The binder covers a patch of bacterial peptide methionine sulfoxide reductase made up of β-strands and their adjoining loops. The strands present a mixture of basic, polar and hydrophobic side chains, while the loop residues are largely nonpolar. The binder is a helical miniprotein of 86 residues.

The target has the sequence: MPLKKLFHTKILSLKDGSYDVFYYDKRYLLSKQTLLNSKLIKLYAEELGGTGFISLNYYPYIGPGLLRPCEMPEKKVIDFILSMKNQASCKT

The starting design has the sequence: NPYARAKRALLRLVRELDRAGDSGKNSPLARRLFRSLARYVRRFEQLVRRARRAGSRRERRRALERIERLARTMERALPMAEEASQ

Here is the predicted structure of the unmutated complex.
Amino acid sequence: MPLKKLFHTKILSLKDGSYDVFYYDKRYLLSKQTLLNSKLIKLYAEELGGTGFISLNYYPYIGPGLLRPCEMPEKKVIDFILSMKNQASCKT
Amino acid sequence: NPYARAKRALLRLVRELDRAGDSGKNSPLARRLFRSLARYVRRFEQLVRRARRAGSRRERRRALERIERLARTMERALPMAEEASQ
Repeated sequence: MPLKKLFHTKILSLKDGSYDVFYYDKRYLLSKQTLLNSKLIKLYAEELGGTGFISLNYYPYIGPGLLRPCEMPEKKVIDFILSMKNQASCKT
Repeated sequence: NPYARAKRALLRLVRELDRAGDSGKNSPLARRLFRSLARYVRRFEQLVRRARRAGSRRERRRALERIERLARTMERALPMAEEASQ
């Protein structure tokens, strides 16, 4: 199963708007916008209390899906989207 | 190298689409740029597959020539793409 196919499914499943997500033990404020009649997804995530930052544009219907990280490696944004969780772990 | 030329032209068009999307507006020009870019990517992938599966040197050469023609078409679209991103 290619990571980009998993990424495509995952990012399309995310709700639009602003909400907290957890990447490992770190809290991020995620903001997702869908623009151009669902042809563009813009996603930002900012670590609360730290310096982590995620920024990307995703065009799900250009070719197999066209991922455009904003000045960061593609692996970084794919790993974030696939690894983040909507809720903190209950315990360590 | 027609692959490299086409990839460079695609990247430039995608950068303009990124800029248009960053403005937050759903302009007619931005939608036109999106539709054109989607067609160009589809055609590029089709031509790349054709070149890879060519059964003869002549067929491969023809596919590469068409990739280069596509690259020139995309390069000619750059002024419209730049207008769409303003």

Every structure and outcome described here reflects a computed view of the interface rather than a laboratory measurement. Each variant carries a single replacement in the binder and is compared with the working design, meaning the best design up to that point. At first this is the starting design, for which the prediction finds no reliable placement on the target.

The F34Y variant, built from the starting design, is predicted to be by far the stronger binder. With phenylalanine at this position in helix 2 there is no dependable interface to describe, whereas with tyrosine the binder settles onto the target, and Y34 lies against target residues K39, Y59 and I62. The two side chains differ only by a hydroxyl group. A ring with a polar tip plausibly suits a site where hydrophobic surface meets a lysine, although no specific hydrogen bond is evident to explain the size of the gain. F34Y is carried forward.

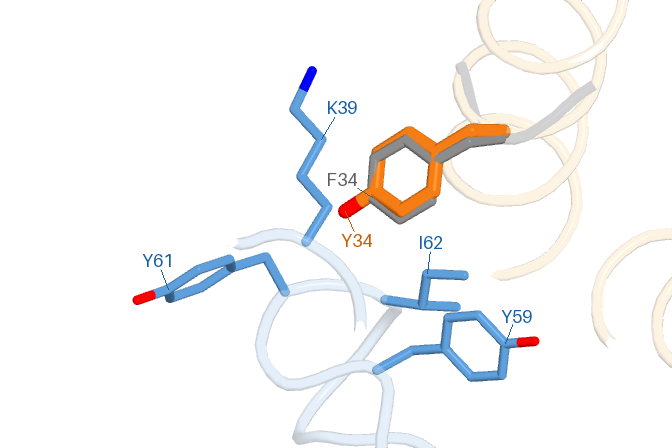
F34Y is shown with the old side chain in gray, the new one in orange, and target residues K39, Y59, Y61 and I62 in blue. Dashes in these pictures mark polar contacts in a single prediction; a bond that most other predictions lack is treated as absent in the text.

If the binder takes on L37M, its engagement with the target is expected to be preserved. L37, about one turn further along helix 2, rests against target I62, while methionine only grazes that residue. Loosening this contact has no apparent cost, which suggests that a close fit here is not essential. The working design keeps L37.

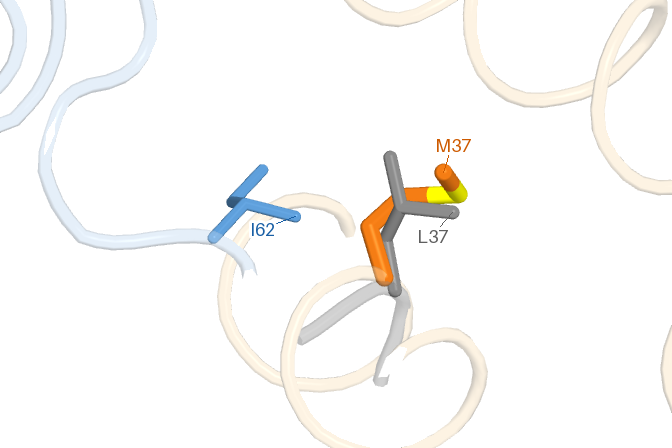
L37M is shown beside target residue I62.

Predicted engagement of the target by the Y34T variant falls sharply. The packing of the binder's tyrosine against target K39, Y59 and I62 gives way to a complex with no well-defined arrangement. Threonine retains a hydroxyl, but it is short, branched at the β-carbon and probably unable to span the surface that the ring covers. A hydroxyl alone thus appears insufficient, and Y34 stays.

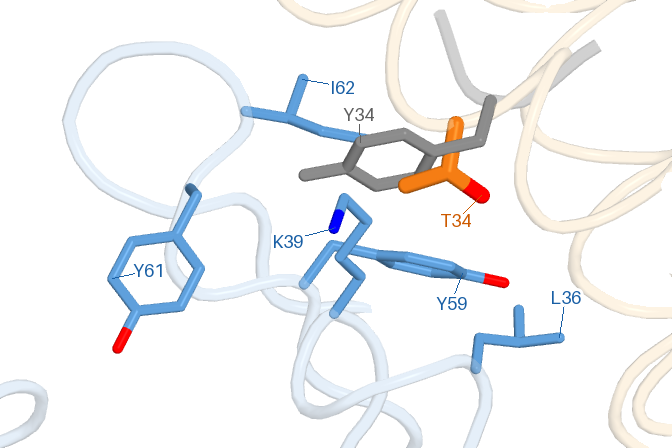
Y34T is shown with target residues L36, K39, Y59, Y61 and I62.

For D18Y, the prediction flags a large possible loss of affinity. In helix 1 of the binder, D18 forms hydrogen bonds to target N57 and Y59, including a backbone hydrogen bond with the latter, and lies against target R68 in a salt bridge. With tyrosine in its place, the binder cannot be positioned reliably. The replacement both removes a charge and adds bulk, so either change could be responsible, and it is not retained.

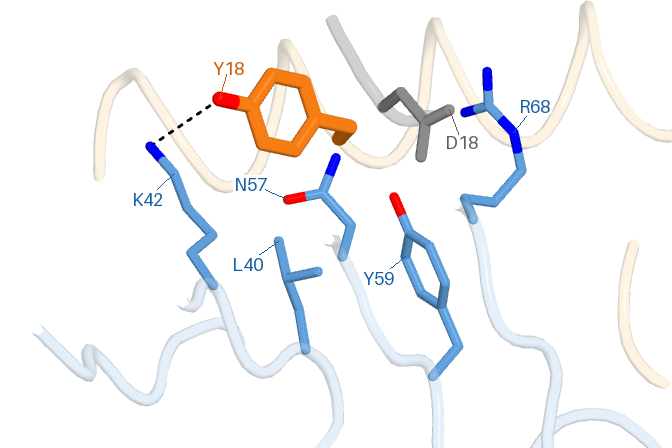
D18Y is shown among target residues L40, K42, N57, Y59 and R68.

Judged against the working design, V41M confers diminished predicted binding. Both valine and methionine at this helix 2 position pack against target I62, so the contacts do not explain the difference. The longer, more flexible side chain may simply be harder to accommodate. V41 is kept.

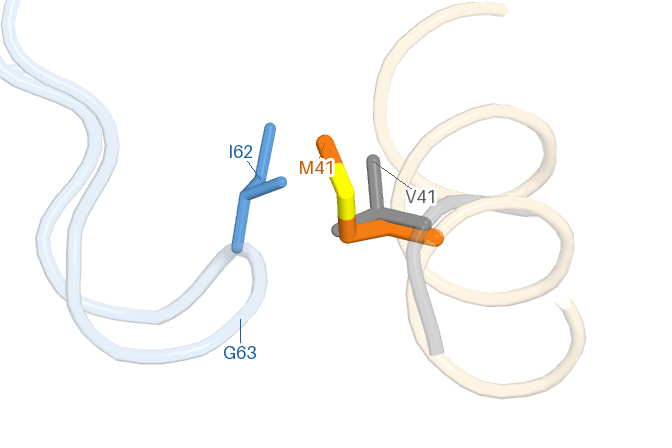
V41M is shown next to target residues I62 and G63.

Modelled binding by the V14Y variant trails far behind that of the working design. V14, in helix 1, sits against target L66 and R68, whereas the tyrosine variant has no credible docked arrangement. Since R68 is also the salt-bridge partner of binder D18, a large ring one helical turn away may crowd the arginine or hold the helix off the strands. The replacement is set aside.

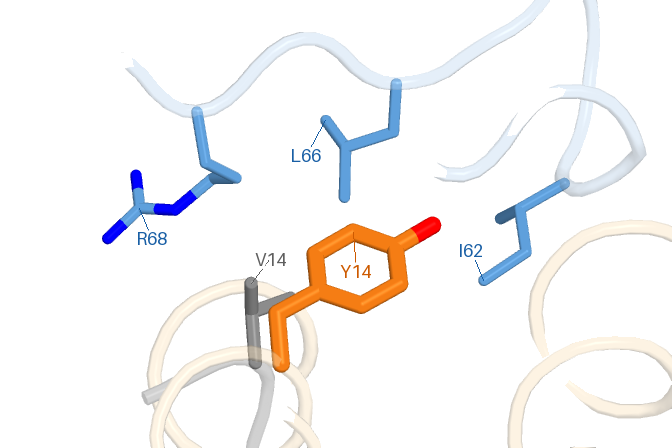
V14Y is shown with target residues I62, L66 and R68.

The R15A variant, built from the working design, is predicted to bind neither more strongly nor more weakly. R15, in helix 1, places a positive charge close to target R68, and alanine removes that charge while making only marginal contact with R68. Relieving a repulsion can help in principle, but this one appears to cost little, perhaps because flexible, solvated arginines can turn away from each other. R15 remains.

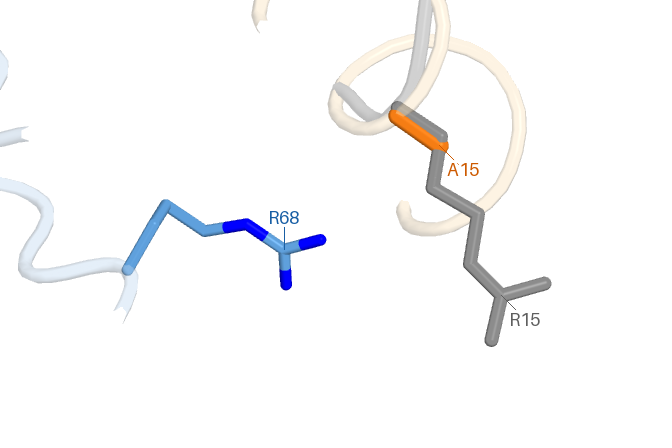
R15A is shown near target residue R68.

If the binder takes on D18V, its engagement with the target is expected to be severely impaired. Valine can reproduce neither the aspartate's side-chain hydrogen bonds to target N57 and Y59 nor its salt bridge to R68, and the binder's position becomes uncertain. Because valine is compact, the result suggests that excess bulk is not the only way to disrupt this site. D18 is kept.

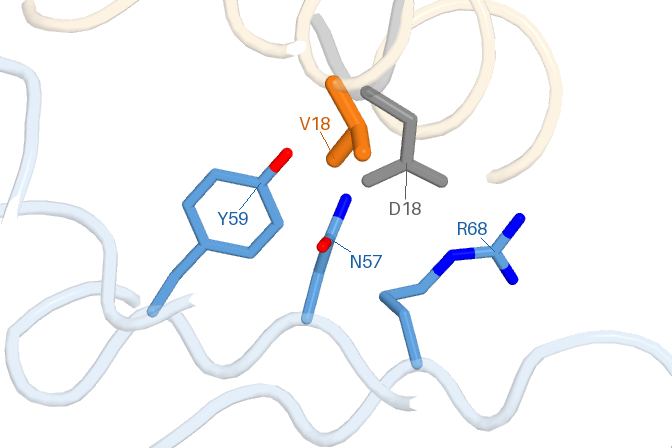
The D18V variant is laid onto the pose of the earlier design, with target residues N57, Y59 and R68 drawn.

Computed engagement of the target by the D18N variant drops steeply. Asparagine is nearly the same size and shape as aspartate and can still form hydrogen bonds, yet the network with target N57, Y59 and R68 is replaced by no dependable interface at all. This close comparison points to the carboxylate itself: a neutral amide cannot form the salt bridge, and it exchanges an accepting oxygen for a donor group. The aspartate stays.

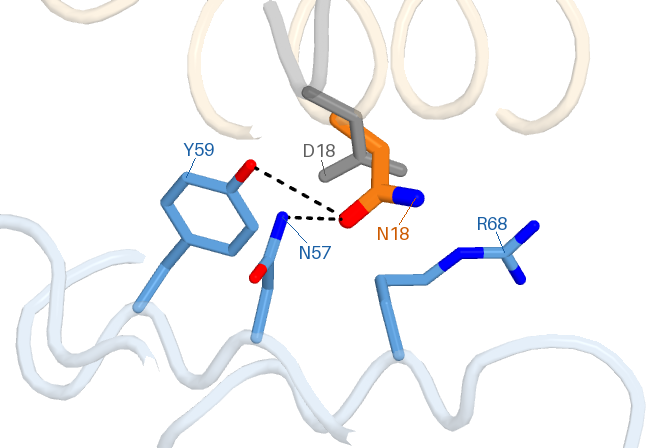
D18N is shown with target residues N57, Y59 and R68.

The prediction for D18A flags a possible loss of affinity, and a large one. Alanine offers no polar side chain to target N57, Y59 or R68, and the variant finds no settled position. As alanine is small and favorable in helices, the loss is more readily attributed to missing interactions than to a clash or a weakened helix. The working design is unchanged.

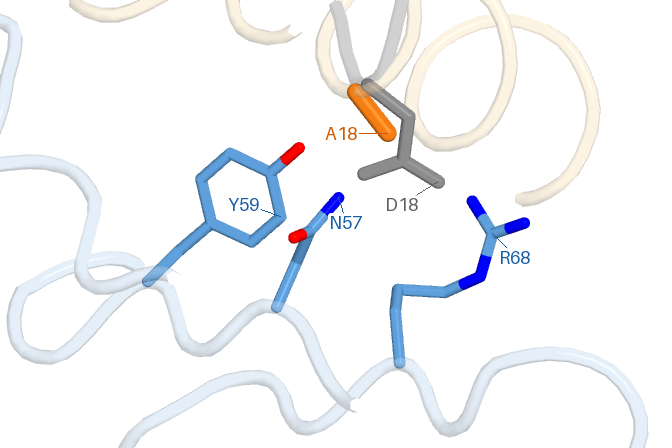
D18A is shown alongside target residues N57, Y59 and R68.

Judged against the working design, R76D confers no appreciable change in predicted binding. Position 76 lies in helix 3, where neither arginine nor aspartate makes lasting contact with the target, which probably explains why a charge reversal is tolerated. Elsewhere, a hydrogen bond between binder D22 and target N57 disappears without evident penalty. R76 is retained.

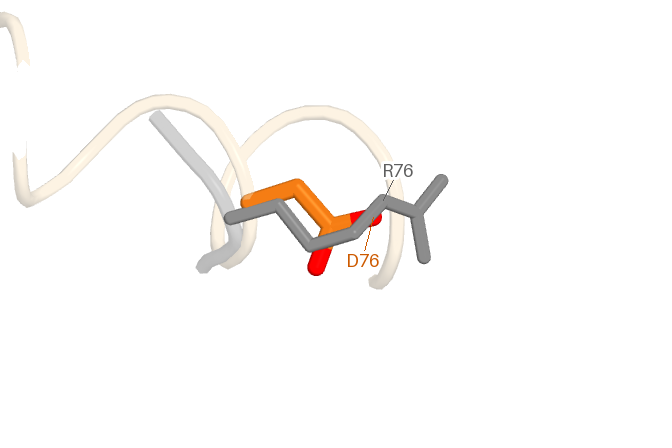
R76D is shown with no target residue close enough to be drawn.

Predicted binding by the Y34M variant falls far short of that of the working design. Methionine is long and hydrophobic, but it fails to stand in for the tyrosine against target K39, Y59 and I62, leaving the complex poorly defined. Together with the phenylalanine and threonine results, this suggests that the site favors a flat ring and a terminal hydroxyl in combination. Y34 is kept.

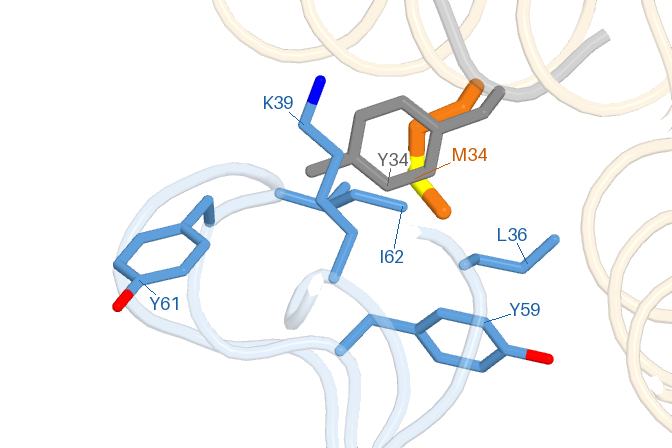
Y34M is shown among target residues L36, K39, Y59, Y61 and I62.

The G21S variant is modelled as neither a stronger nor a weaker binder than the working design from which it is built. G21, in helix 1, only skims target L35 and L40, whereas serine forms a hydrogen bond to target Y59. Binder A30 also comes to rest against target L36, while the backbone hydrogen bond between binder D18 and target Y59 is lost. These changes may offset each other, illustrating that a new hydrogen bond need not bring a net gain. The serine is not adopted.

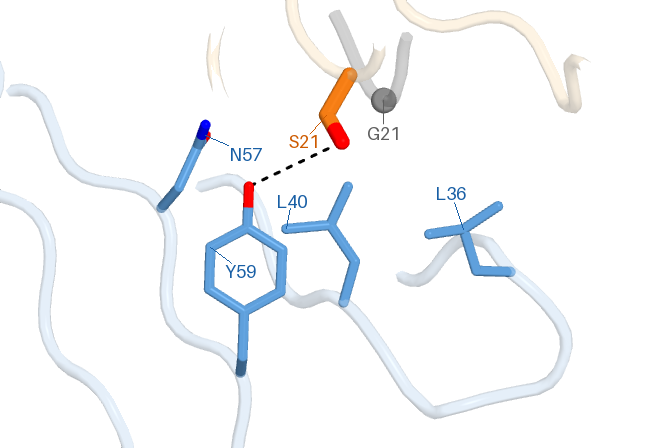
G21S is shown with target residues L36, L40, N57 and Y59.

If the binder takes on D18H, its engagement with the target is predicted to be greatly weakened. Histidine can form hydrogen bonds, but it is larger than aspartate and carries no negative charge. In place of the contacts with target N57, Y59 and R68, no trustworthy arrangement emerges. Aromatic, aliphatic and polar substitutes all fare poorly here, so the missing carboxylate is the simplest common explanation, and D18 remains.

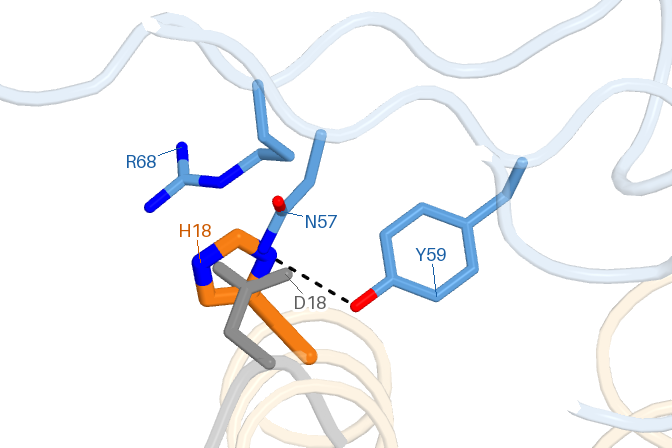
D18H is shown beside target residues N57, Y59 and R68.

Predicted engagement of the target by the G21V variant intensifies. Where glycine only brushes target L35 and L40, valine packs against L40. The backbone hydrogen bond between binder D18 and target Y59 is lost, as it is with serine, so it appears dispensable. The contrast between the two replacements suggests that the benefit comes from filling the space beside the leucine with nonpolar surface. G21V joins F34Y in the working design.

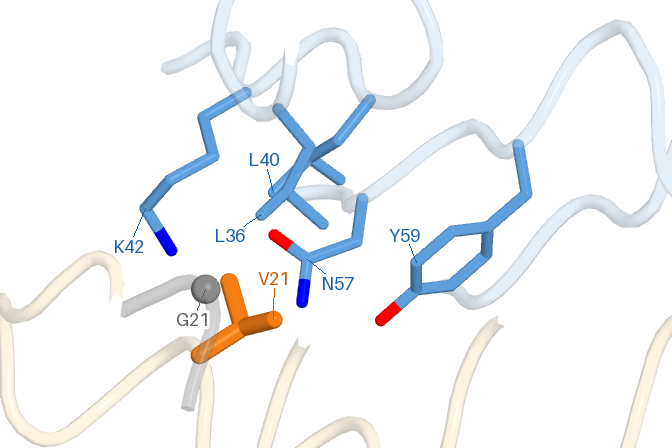
G21V is shown with target residues L36, L40, K42, N57 and Y59.

For V14A, the prediction flags a possible gain in affinity. Valine contacts target L66 and R68, whereas alanine keeps only the contact with R68, so added packing does not account for the improvement. Given the poor result with tyrosine, a reasonable inference is that space is limited here and that a small residue lets helix 1 sit more comfortably against the strands. The greater helix propensity of alanine may also contribute. V14A is carried forward with G21V and F34Y.

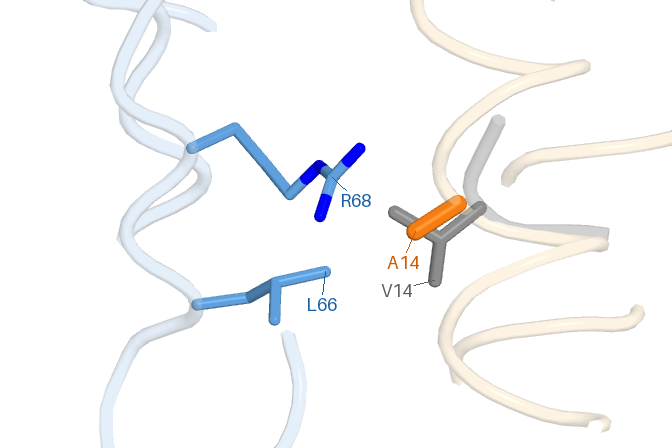
V14A is shown next to target residues L66 and R68.

Judged against this updated working design, Y34A confers greatly diminished predicted binding. The tyrosine spans target K39, Y59 and I62, while alanine makes only a glancing contact with I62. The gains at binder positions 14 and 21 evidently do not compensate for removing the ring, and Y34 is retained.

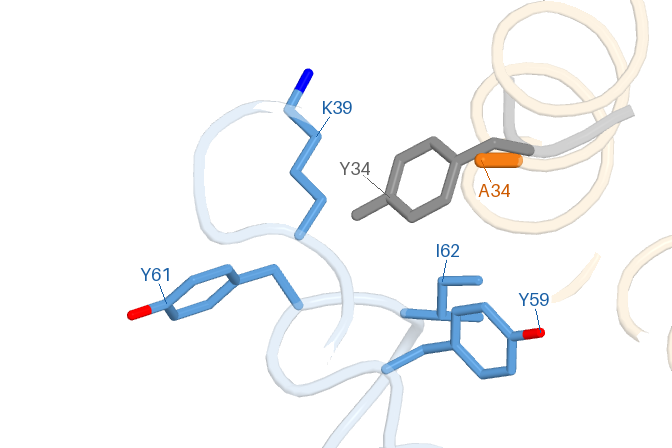
Y34A is shown with target residues K39, Y59, Y61 and I62.

Modelled binding by the E45Q variant resembles that of the working design. E45, in helix 2, lies against P64 in a target loop, and glutamine makes faint contact with target G63 and P64. The glutamate has no salt bridge to the target, which may be why neutralizing it matters little, in contrast to the equivalent acid-to-amide change at binder position 18. E45 stays.

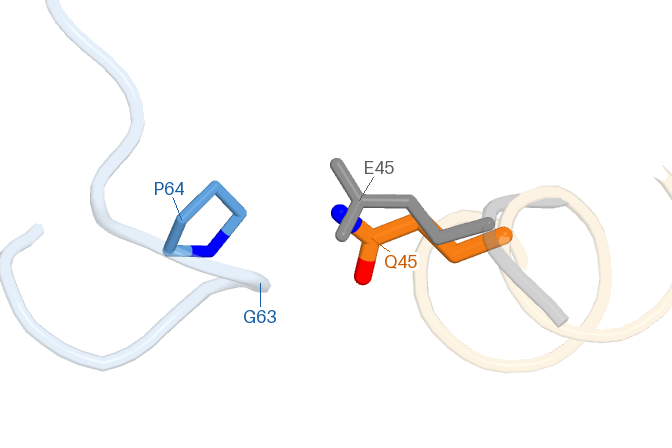
E45Q is shown near target residues G63 and P64.

The best design in the series is V14A/G21V/F34Y, which has a confidently modelled interface and is predicted to bind far better than the starting design.

Its sequence is: NPYARAKRALLRLARELDRAVDSGKNSPLARRLYRSLARYVRRFEQLVRRARRAGSRRERRRALERIERLARTMERALPMAEEASQ

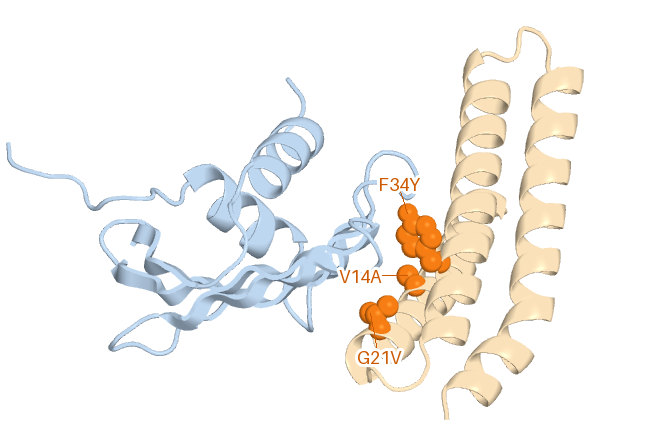
The whole final complex is shown with the target in pale blue, the binder in pale orange, and the side chains that differ from the starting design as orange spheres.

Taken together, the predictions favor a binder that holds this target through two anchors, one on each contacting helix. On helix 1, an aspartate at position 18 forms hydrogen bonds to target N57 and Y59 and a salt bridge with R68. On helix 2, a tyrosine at position 34 covers target K39, Y59 and I62. Even the closest relatives of these residues, asparagine and phenylalanine, are predicted to serve far less well.

Around the anchors, the predictions favor a small side chain such as alanine at binder position 14, beside target R68, a nonpolar one such as valine at position 21, against target L40, and a compact valine at position 41, against target I62. Binder L17 rests on target Y59, and binder D22 forms a salt bridge with target K42 and a hydrogen bond to N57, although no variant tests these positions directly. Binder positions 15, 37, 45 and 76 each tolerate the one replacement examined. What the predictions argue against is removing the carboxylate at position 18, giving up either the ring or the hydroxyl at position 34, placing a bulky aromatic residue at position 14, and lengthening the side chain at position 41 to methionine.